Q: Which surface of the target, a YolD-like family protein from Bacillus cereus, does this nanobody cover?

Target: MSDNFIPRGRGMQKFLAFASMPEQFDGIRQLLQEQTKIDKPILDEQQKEEIERVLWQALRAQCEGDLYYFQAGYIHHEIVTIQRIDGQNQKILTTDTFQFKHWFSFDDIVNFHIST

Starting nanobody: QVQLQESGGGLVQAGGSLRLSCAASERTFGISPMGWFRQGPGKEREFAAAIRLLSGRTYYADSVKGRFTISRDNDKNTVYLQMNSLKPDDTAVYYCAAARGYMYGGYEPAEKYDYWGQGTQVTVSS

This is the structural model for those sequences.
């Protein structure tokens, strides 16, 4: 209770009142994380067109961009350079600041803009 | 270099349907739109349809809108042109085309496309 903050299932509120044990505290933390998940954002056609335009711009310029993507109930943020655009499979290849490569589905991309 | 191969042309009666296919080489990274152009006897090559491969957005010439549908295959390097309600005026050699990078502005100018197939004949009889 003193090192956390929390949540909100009815049973988990009772645990907060009695939470002096690590296992109860971990269960409350897990429940809170589930309660903070969001639905996947729905992009309209204009938003998708702008994301595509900027992805191609970043690919050509080989500059860093801020990628926002949806995964497992959360929007994640990474700074990446675009290495390939695979339109046939609707995905993009990126490298992060540690030079690791990762493929992202275009359908999972919420926003992308060139870093300033 | 990207290589494009059309198939599916042939002879069909007016009111009929055909589906054209365009297969791209296995390594087609960097291609933004693919599309179809056609050239009737004694005419200049004209735009029919295009699709942006990444987003799937489609574009059509007014003369084919509502009758033709361009689509992409999620599992293959292939783009399709479904042609319905065919008219004798649709008789032409149909060419697949593709362009590298993002295409700004309109999709109709043939000079914006970097790669072309050899064409497939479509003949629509009365």
């Amino acid at each position: 209770m003193s090192d956390n903050f929390i949540p909100r299932g009815r049973g988990m509120q009772k645990f907060l009142a009695f939470a002096s044990m690590p296992e109860q505290f971990d269960g409350i933390r897990q429940l809170l994380q589930e309660q903070t998940k969001i639905d996947k954002p729905i992009l309209d056609e204009q938003q998708k067109e702008e994301i595509e335009r900027v992805l191609w711009q970043a690919l050509r310029a080989q500059c860093e961009g801020d990628l926002y993507y949806f995964q497992a109930g959360y929007i994640h943020h990474e700074i990446v350079t675009i290495q390939r655009i695979d339109g046939q499979n609707q995905k993009i290849l990126t490298t992060d600041t540690f030079q690791f490569k990762h493929w992202f589905s275009f359908d999972d991309i919420v926003n992308f803009h060139i870093s300033t | 270099q990207v290589q494009l191969q059309e198939s599916g042309g042939g002879l069909v009666q007016a009111g009929g349907s055909l589906r054209l296919s365009c297969a791209a080489s296995e390594r087609t990274f960097g291609i933004s739109p693919m599309g179809w152009f056609r050239q009737g006897p004694g005419k200049e090559r004209e735009f029919a349809a295009a699709i942006r491969l990444l987003s799937g957005r489609t574009y059509y010439a007014d003369s084919v809108k509502g009758r033709f549908t361009i689509s992409r295959d999620n599992d293959k390097n292939t783009v399709y042109l479904q042609m319905n309600s065919l008219k004798p005026d649709d008789t032409a050699v149909y060419y697949c085309a593709a362009a590298r990078g993002y295409m700004y502005g309109g999709y109709e100018p043939a000079e914006k496309y970097d790669y072309w197939g050899q064409g497939t004949q479509v003949t629509v009889s009365s």

A: It covers a helical face bearing the target's E49, E52, R53 and W56, and a neighbouring patch around I85, Q90 and F106. Numbering is sequential along each chain, with no antibody scheme. All structures and outcomes here are computed, and none has been measured.

Q: What happens with I31W and G101L in the nanobody?

A: The modelled interface deteriorates sharply. Both original residues only graze the target's W56, and the variant has no reliable pose, perhaps because the larger side chains lack room.

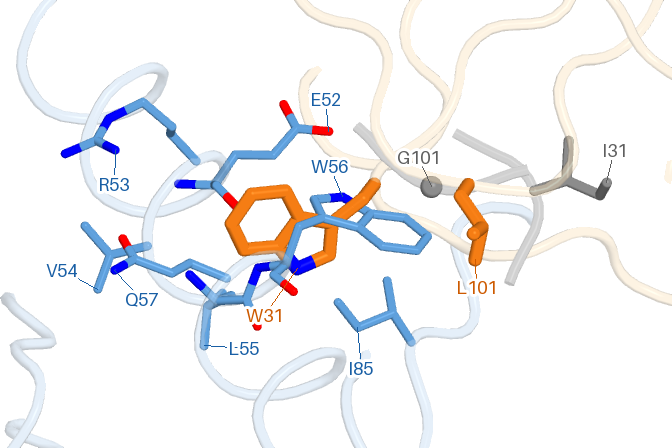
I31W and G101L overlaid on the earlier pose, with old side chains gray, new ones orange, and target residues, including W56 and I85, blue. Only one of the repeated predictions is pictured each time, with dashes for its possible hydrogen bonds; the description keeps to bonds found in a majority of the models.

Q: And S32A with Y107F?

A: These are predicted to boost binding, and the variant becomes the working design. In CDR1, alanine rests against the target's W56 as serine did, and may suit that ring better. Position 107 makes no lasting contact, while the binder's R57 gains a salt bridge to target E45. Neither edit can be credited alone.

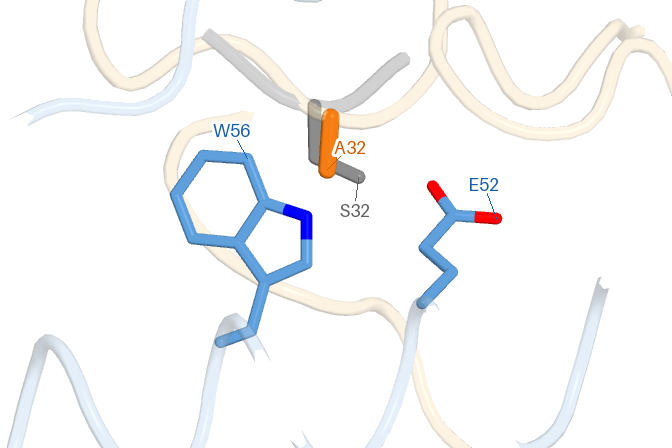
S32A beside target E52 and W56.

Q: What about R52A and A99S?

A: Predicted binding diminishes greatly, with no dependable pose. The binder's R52, in CDR2, pairs with target E49 and lies against E52, whereas position 99 has no steady contact. Losing that salt bridge may contribute, but the edits are not separated.

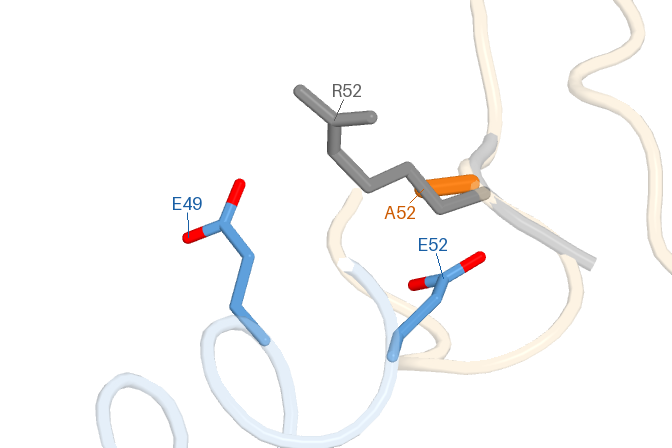
R52A overlaid on the earlier pose, near target E49 and E52.

Q: How do I31L, A32V, L54I and Y102I fare?

A: The modelled interface deteriorates badly, leaving the pose uncertain. In the working design, L54 nestles among target E52, I85, G87, Q90 and F106, and CDR3's Y102 covers target E52, R53 and W56. The replacements are hydrophobic, but their shapes may fit poorly together.

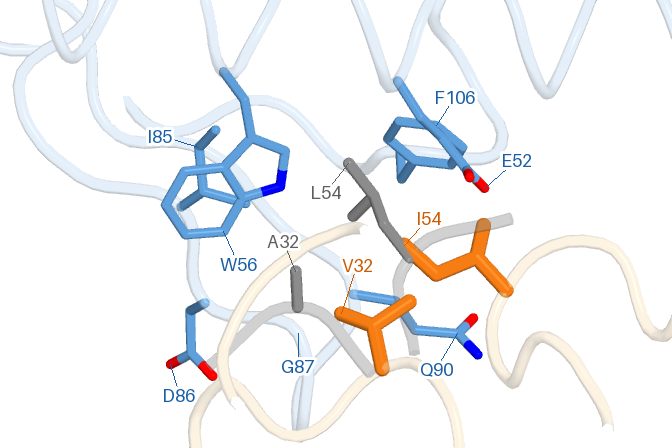
L54I and A32V with target W56, I85 and F106.

Q: What do P33A, R52N, S55N and R57G do?

A: They are predicted to diminish binding severely, and no clear pose emerges. They remove both CDR2 arginines that pair with target E45 and E49, and replace the serine hydrogen-bonded to target E52, probably leaving this acidic face poorly matched.

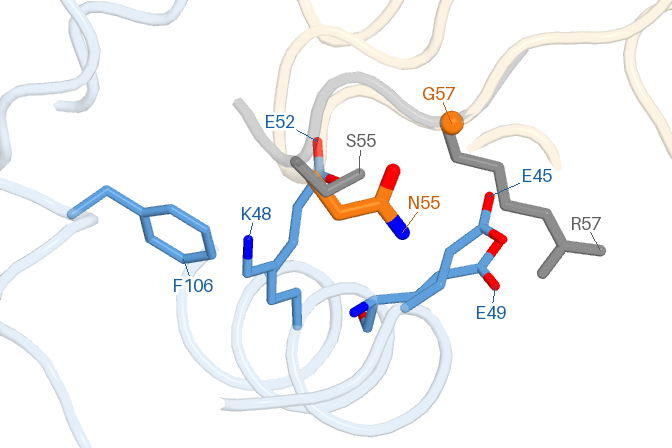
S55N and R57G overlaid on the earlier pose, near target E45, E49 and E52.

Q: And F29K, G30V, L54N and R57H?

A: The modelled interface deteriorates steeply, with no trustworthy placement. The binder gives up F29's packing against target R84 and D86, and R57's salt bridges. Polar asparagine is also an unlikely substitute for leucine beside target I85 and F106.

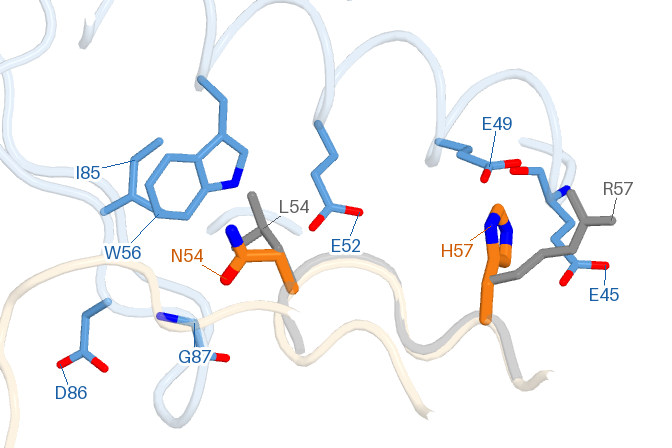
L54N and R57H overlaid on the earlier pose, near target E45, E49 and I85.

Q: What about T28Q, I31F, T58R and Y102E?

A: Expected binding diminishes sharply, and the pose is unresolved. The binder's T28 had touched target Q88. Y102E may matter more, since it swaps a ring lying along the helix for a negative charge near target E52.

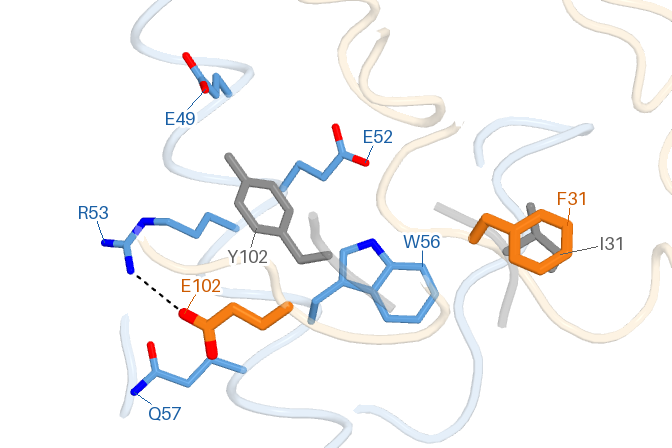
Y102E and I31F with target E52, R53 and W56.

Q: How about P33A, R52A, A110E and K112E?

A: The modelled interface improves greatly, making this the working design. The binder's A52 loses the salt bridge to target E49 and only brushes E52, while the other edited positions make no steady contact. Its L54, however, now also reaches target K91 and I92, and its S55 meets target F106, suggesting that CDR2 settles differently. Since R52A fares badly alongside A99S, its effect seems to depend on the accompanying edits.

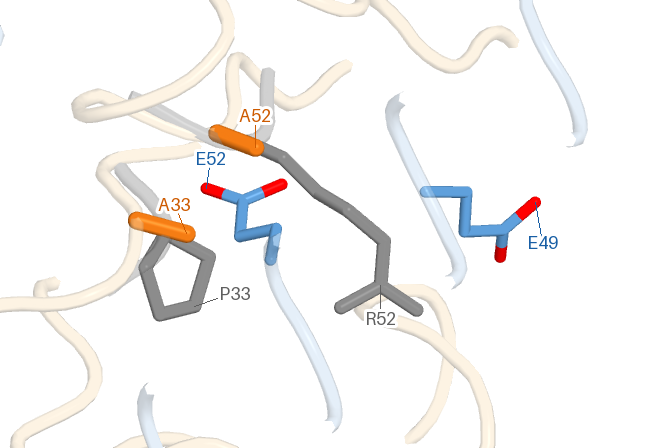
R52A and P33A with target E49 and E52.

Q: What follows from I31V, L54Q, Y59F and G101E?

A: Predicted binding diminishes heavily, with no settled pose. Three of these positions barely reach the target, so suspicion falls on L54Q, which would put an amide among target I85, I92 and F106.

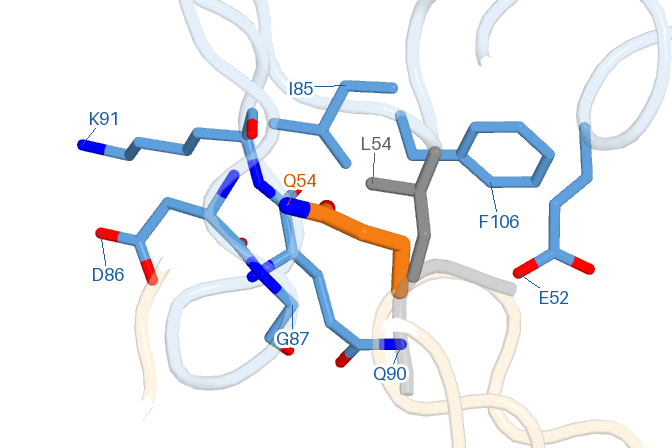
L54Q overlaid on the earlier pose, near target I85, Q90 and F106.

Q: And G30F, A32T, L54F and S55A?

A: The modelled interface deteriorates severely, and no placement is convincing. S55A removes the hydroxyl that bonds to target E52. Phenylalanine may also crowd both the leucine's site and position 30, whose backbone bonds to that of target I85.

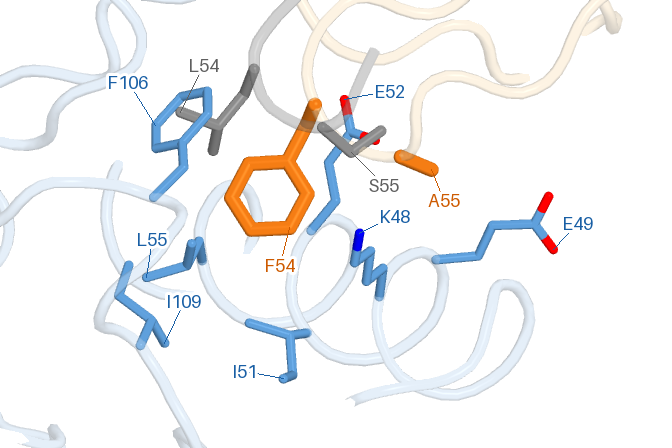
L54F and S55A with target E52, L55 and F106.

Q: What about G30Y, L53H, L54I and R57L?

A: These are predicted to diminish binding greatly, though a pose persists. The binder's H53 still touches target G87, and I54 keeps most of leucine's contacts but misses target I92. Its Y30 loses the backbone bond to target I85, and L57 lies against target E45 and E49 without salt bridges. Staying in contact apparently cannot replace matching chemistry.

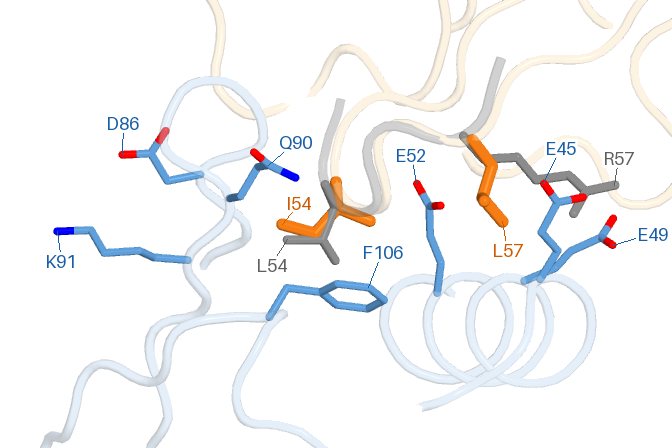
L54I and R57L with target E45, E49, Q90 and F106.

Q: How do R100E and M103P fare?

A: The modelled interface improves, and both edits join the working design. Neither new CDR3 residue holds a contact, so M103's packing against target R60 is gone, as are some hydrogen bonds elsewhere, including binder G30's. In exchange, the binder's Y104 lies against target R53 and bonds to the backbone of R53 and Q57. Proline may shape the loop to allow this, though its role is not isolated.

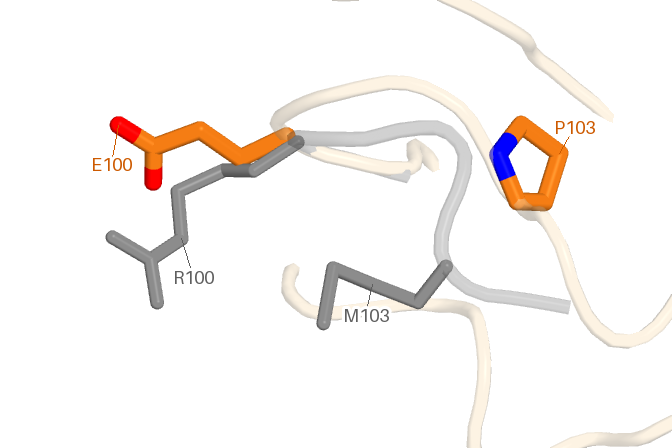
M103P and R100E, with the old binder laid onto the new pose.

Q: And F29I, G30T, I31L and Y102L?

A: Binding is predicted to diminish. The binder's L102 keeps tyrosine's partners, and positions 30 and 31 remain marginal. But position 29 lets go of target R84, and the binder's Y104 loses its hold on the helix.

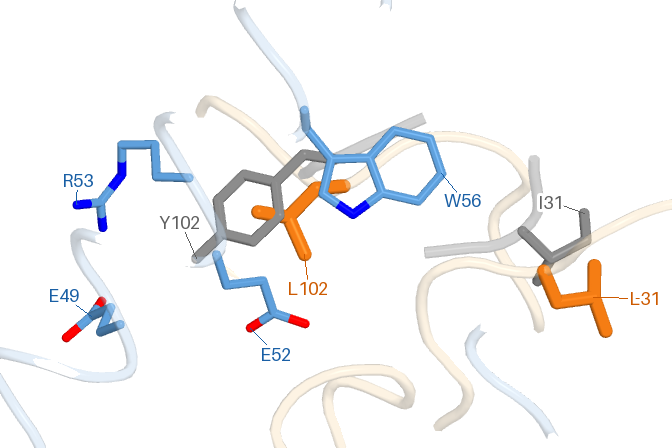
Y102L and I31L with target E52, R53 and W56.

Q: What do F29W, A32V, G101R and Y104T do?

A: The modelled interface deteriorates. The binder's W29 adds contacts with target D86 and W103, V32 stays on target W56, and R101 skims target R60. Threonine at 104, probably too short, loses all of tyrosine's contacts, which may outweigh the gains.

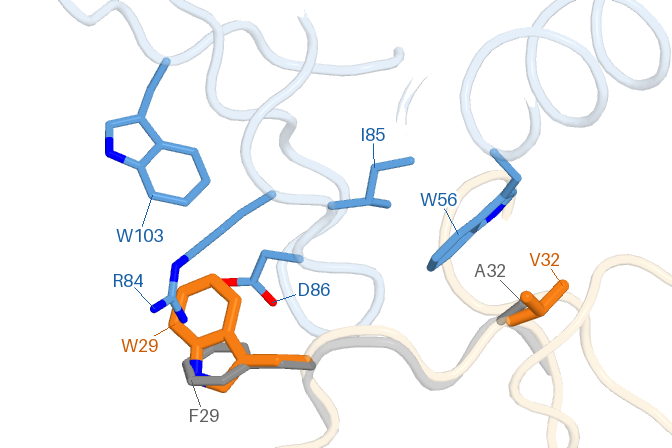
F29W and A32V with target W56, R84, D86 and W103.

Q: What about F29I, L54G, R57M and Y102D?

A: Expected binding diminishes drastically, without a credible pose. The binder loses L54's hydrophobic packing and R57's salt bridges together, and aspartate would sit near the like-charged target E52.

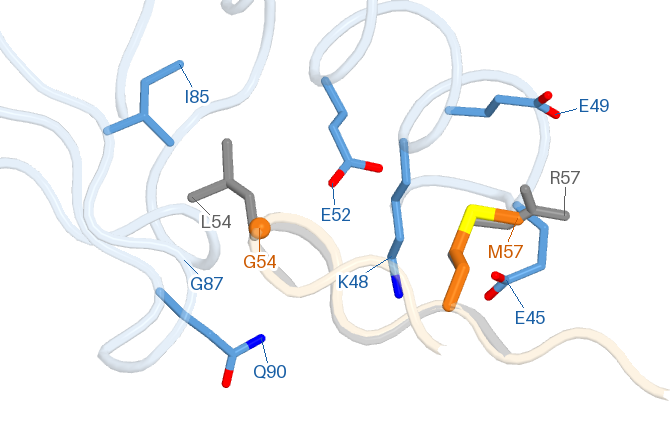
L54G and R57M overlaid on the earlier pose, near target E45, E49 and I85.

Q: And A99S with E111S?

A: The modelled interface is essentially unchanged. Neither CDR3 position steadily touches the target before or after, and the edits are not kept.

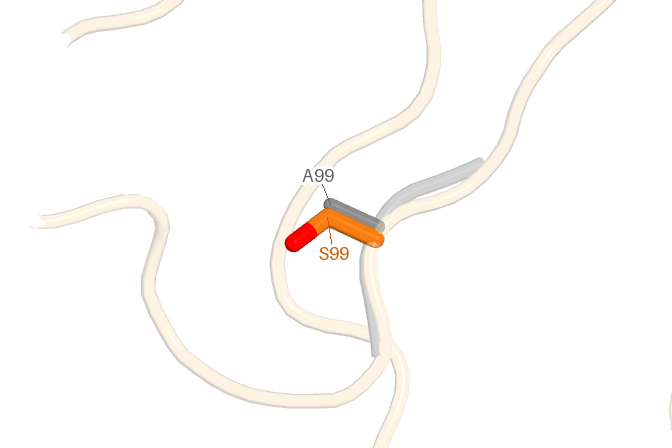
A99S in close-up.

Q: How do I31L, A52E, R57I and Y102V fare?

A: They are predicted to diminish binding sharply, and no reliable pose remains. The binder loses R57's salt bridges and Y102's ring, while its new glutamate may be repelled by the target's own E52.

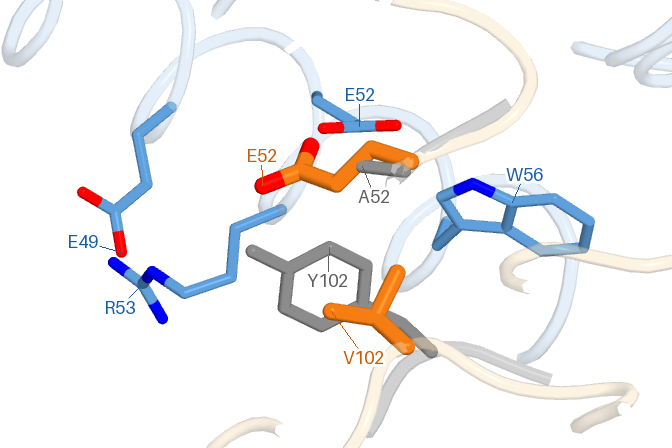
Y102V and A52E overlaid on the earlier pose, near target E49, E52 and W56.

Q: Which design comes out best overall?

A: The working design carrying S32A, P33A, R52A, R100E, M103P, Y107F, A110E and K112E. Its interface is confidently modelled and greatly improved over the start.

Its sequence: QVQLQESGGGLVQAGGSLRLSCAASERTFGIAAMGWFRQGPGKEREFAAAIALLSGRTYYADSVKGRFTISRDNDKNTVYLQMNSLKPDDTAVYYCAAAEGYPYGGFEPEEEYDYWGQGTQVTVSS

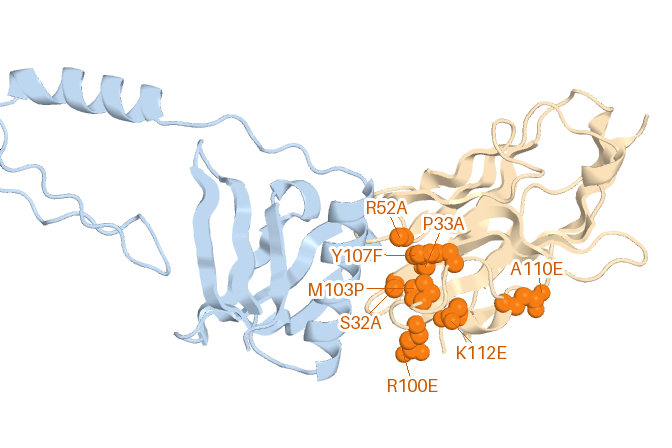
The whole final complex, with the target pale blue, the binder pale orange and side chains that differ from the start as orange spheres.

Q: So what does this target want from a binder?

A: In CDR2, the predictions favor leucine at 54 against target I85, I92 and F106, serine at 55 bonding to target E52, and arginine at 57 pairing with target E45 and E49. In CDR3, they favor tyrosines at 102 and 104 along the helix around target R53. CDR1 contributes phenylalanine at 29 against target R84 and a small side chain at 32 against target W56.

They disfavor variants that replace the binder's L54 or R57, put acids at its positions 52 or 102, or add bulk at 30 and 101. Edits away from the contacts can accompany real gains in the models, possibly by repositioning loops. Because every variant combines edits, each preference for a single position remains an inference.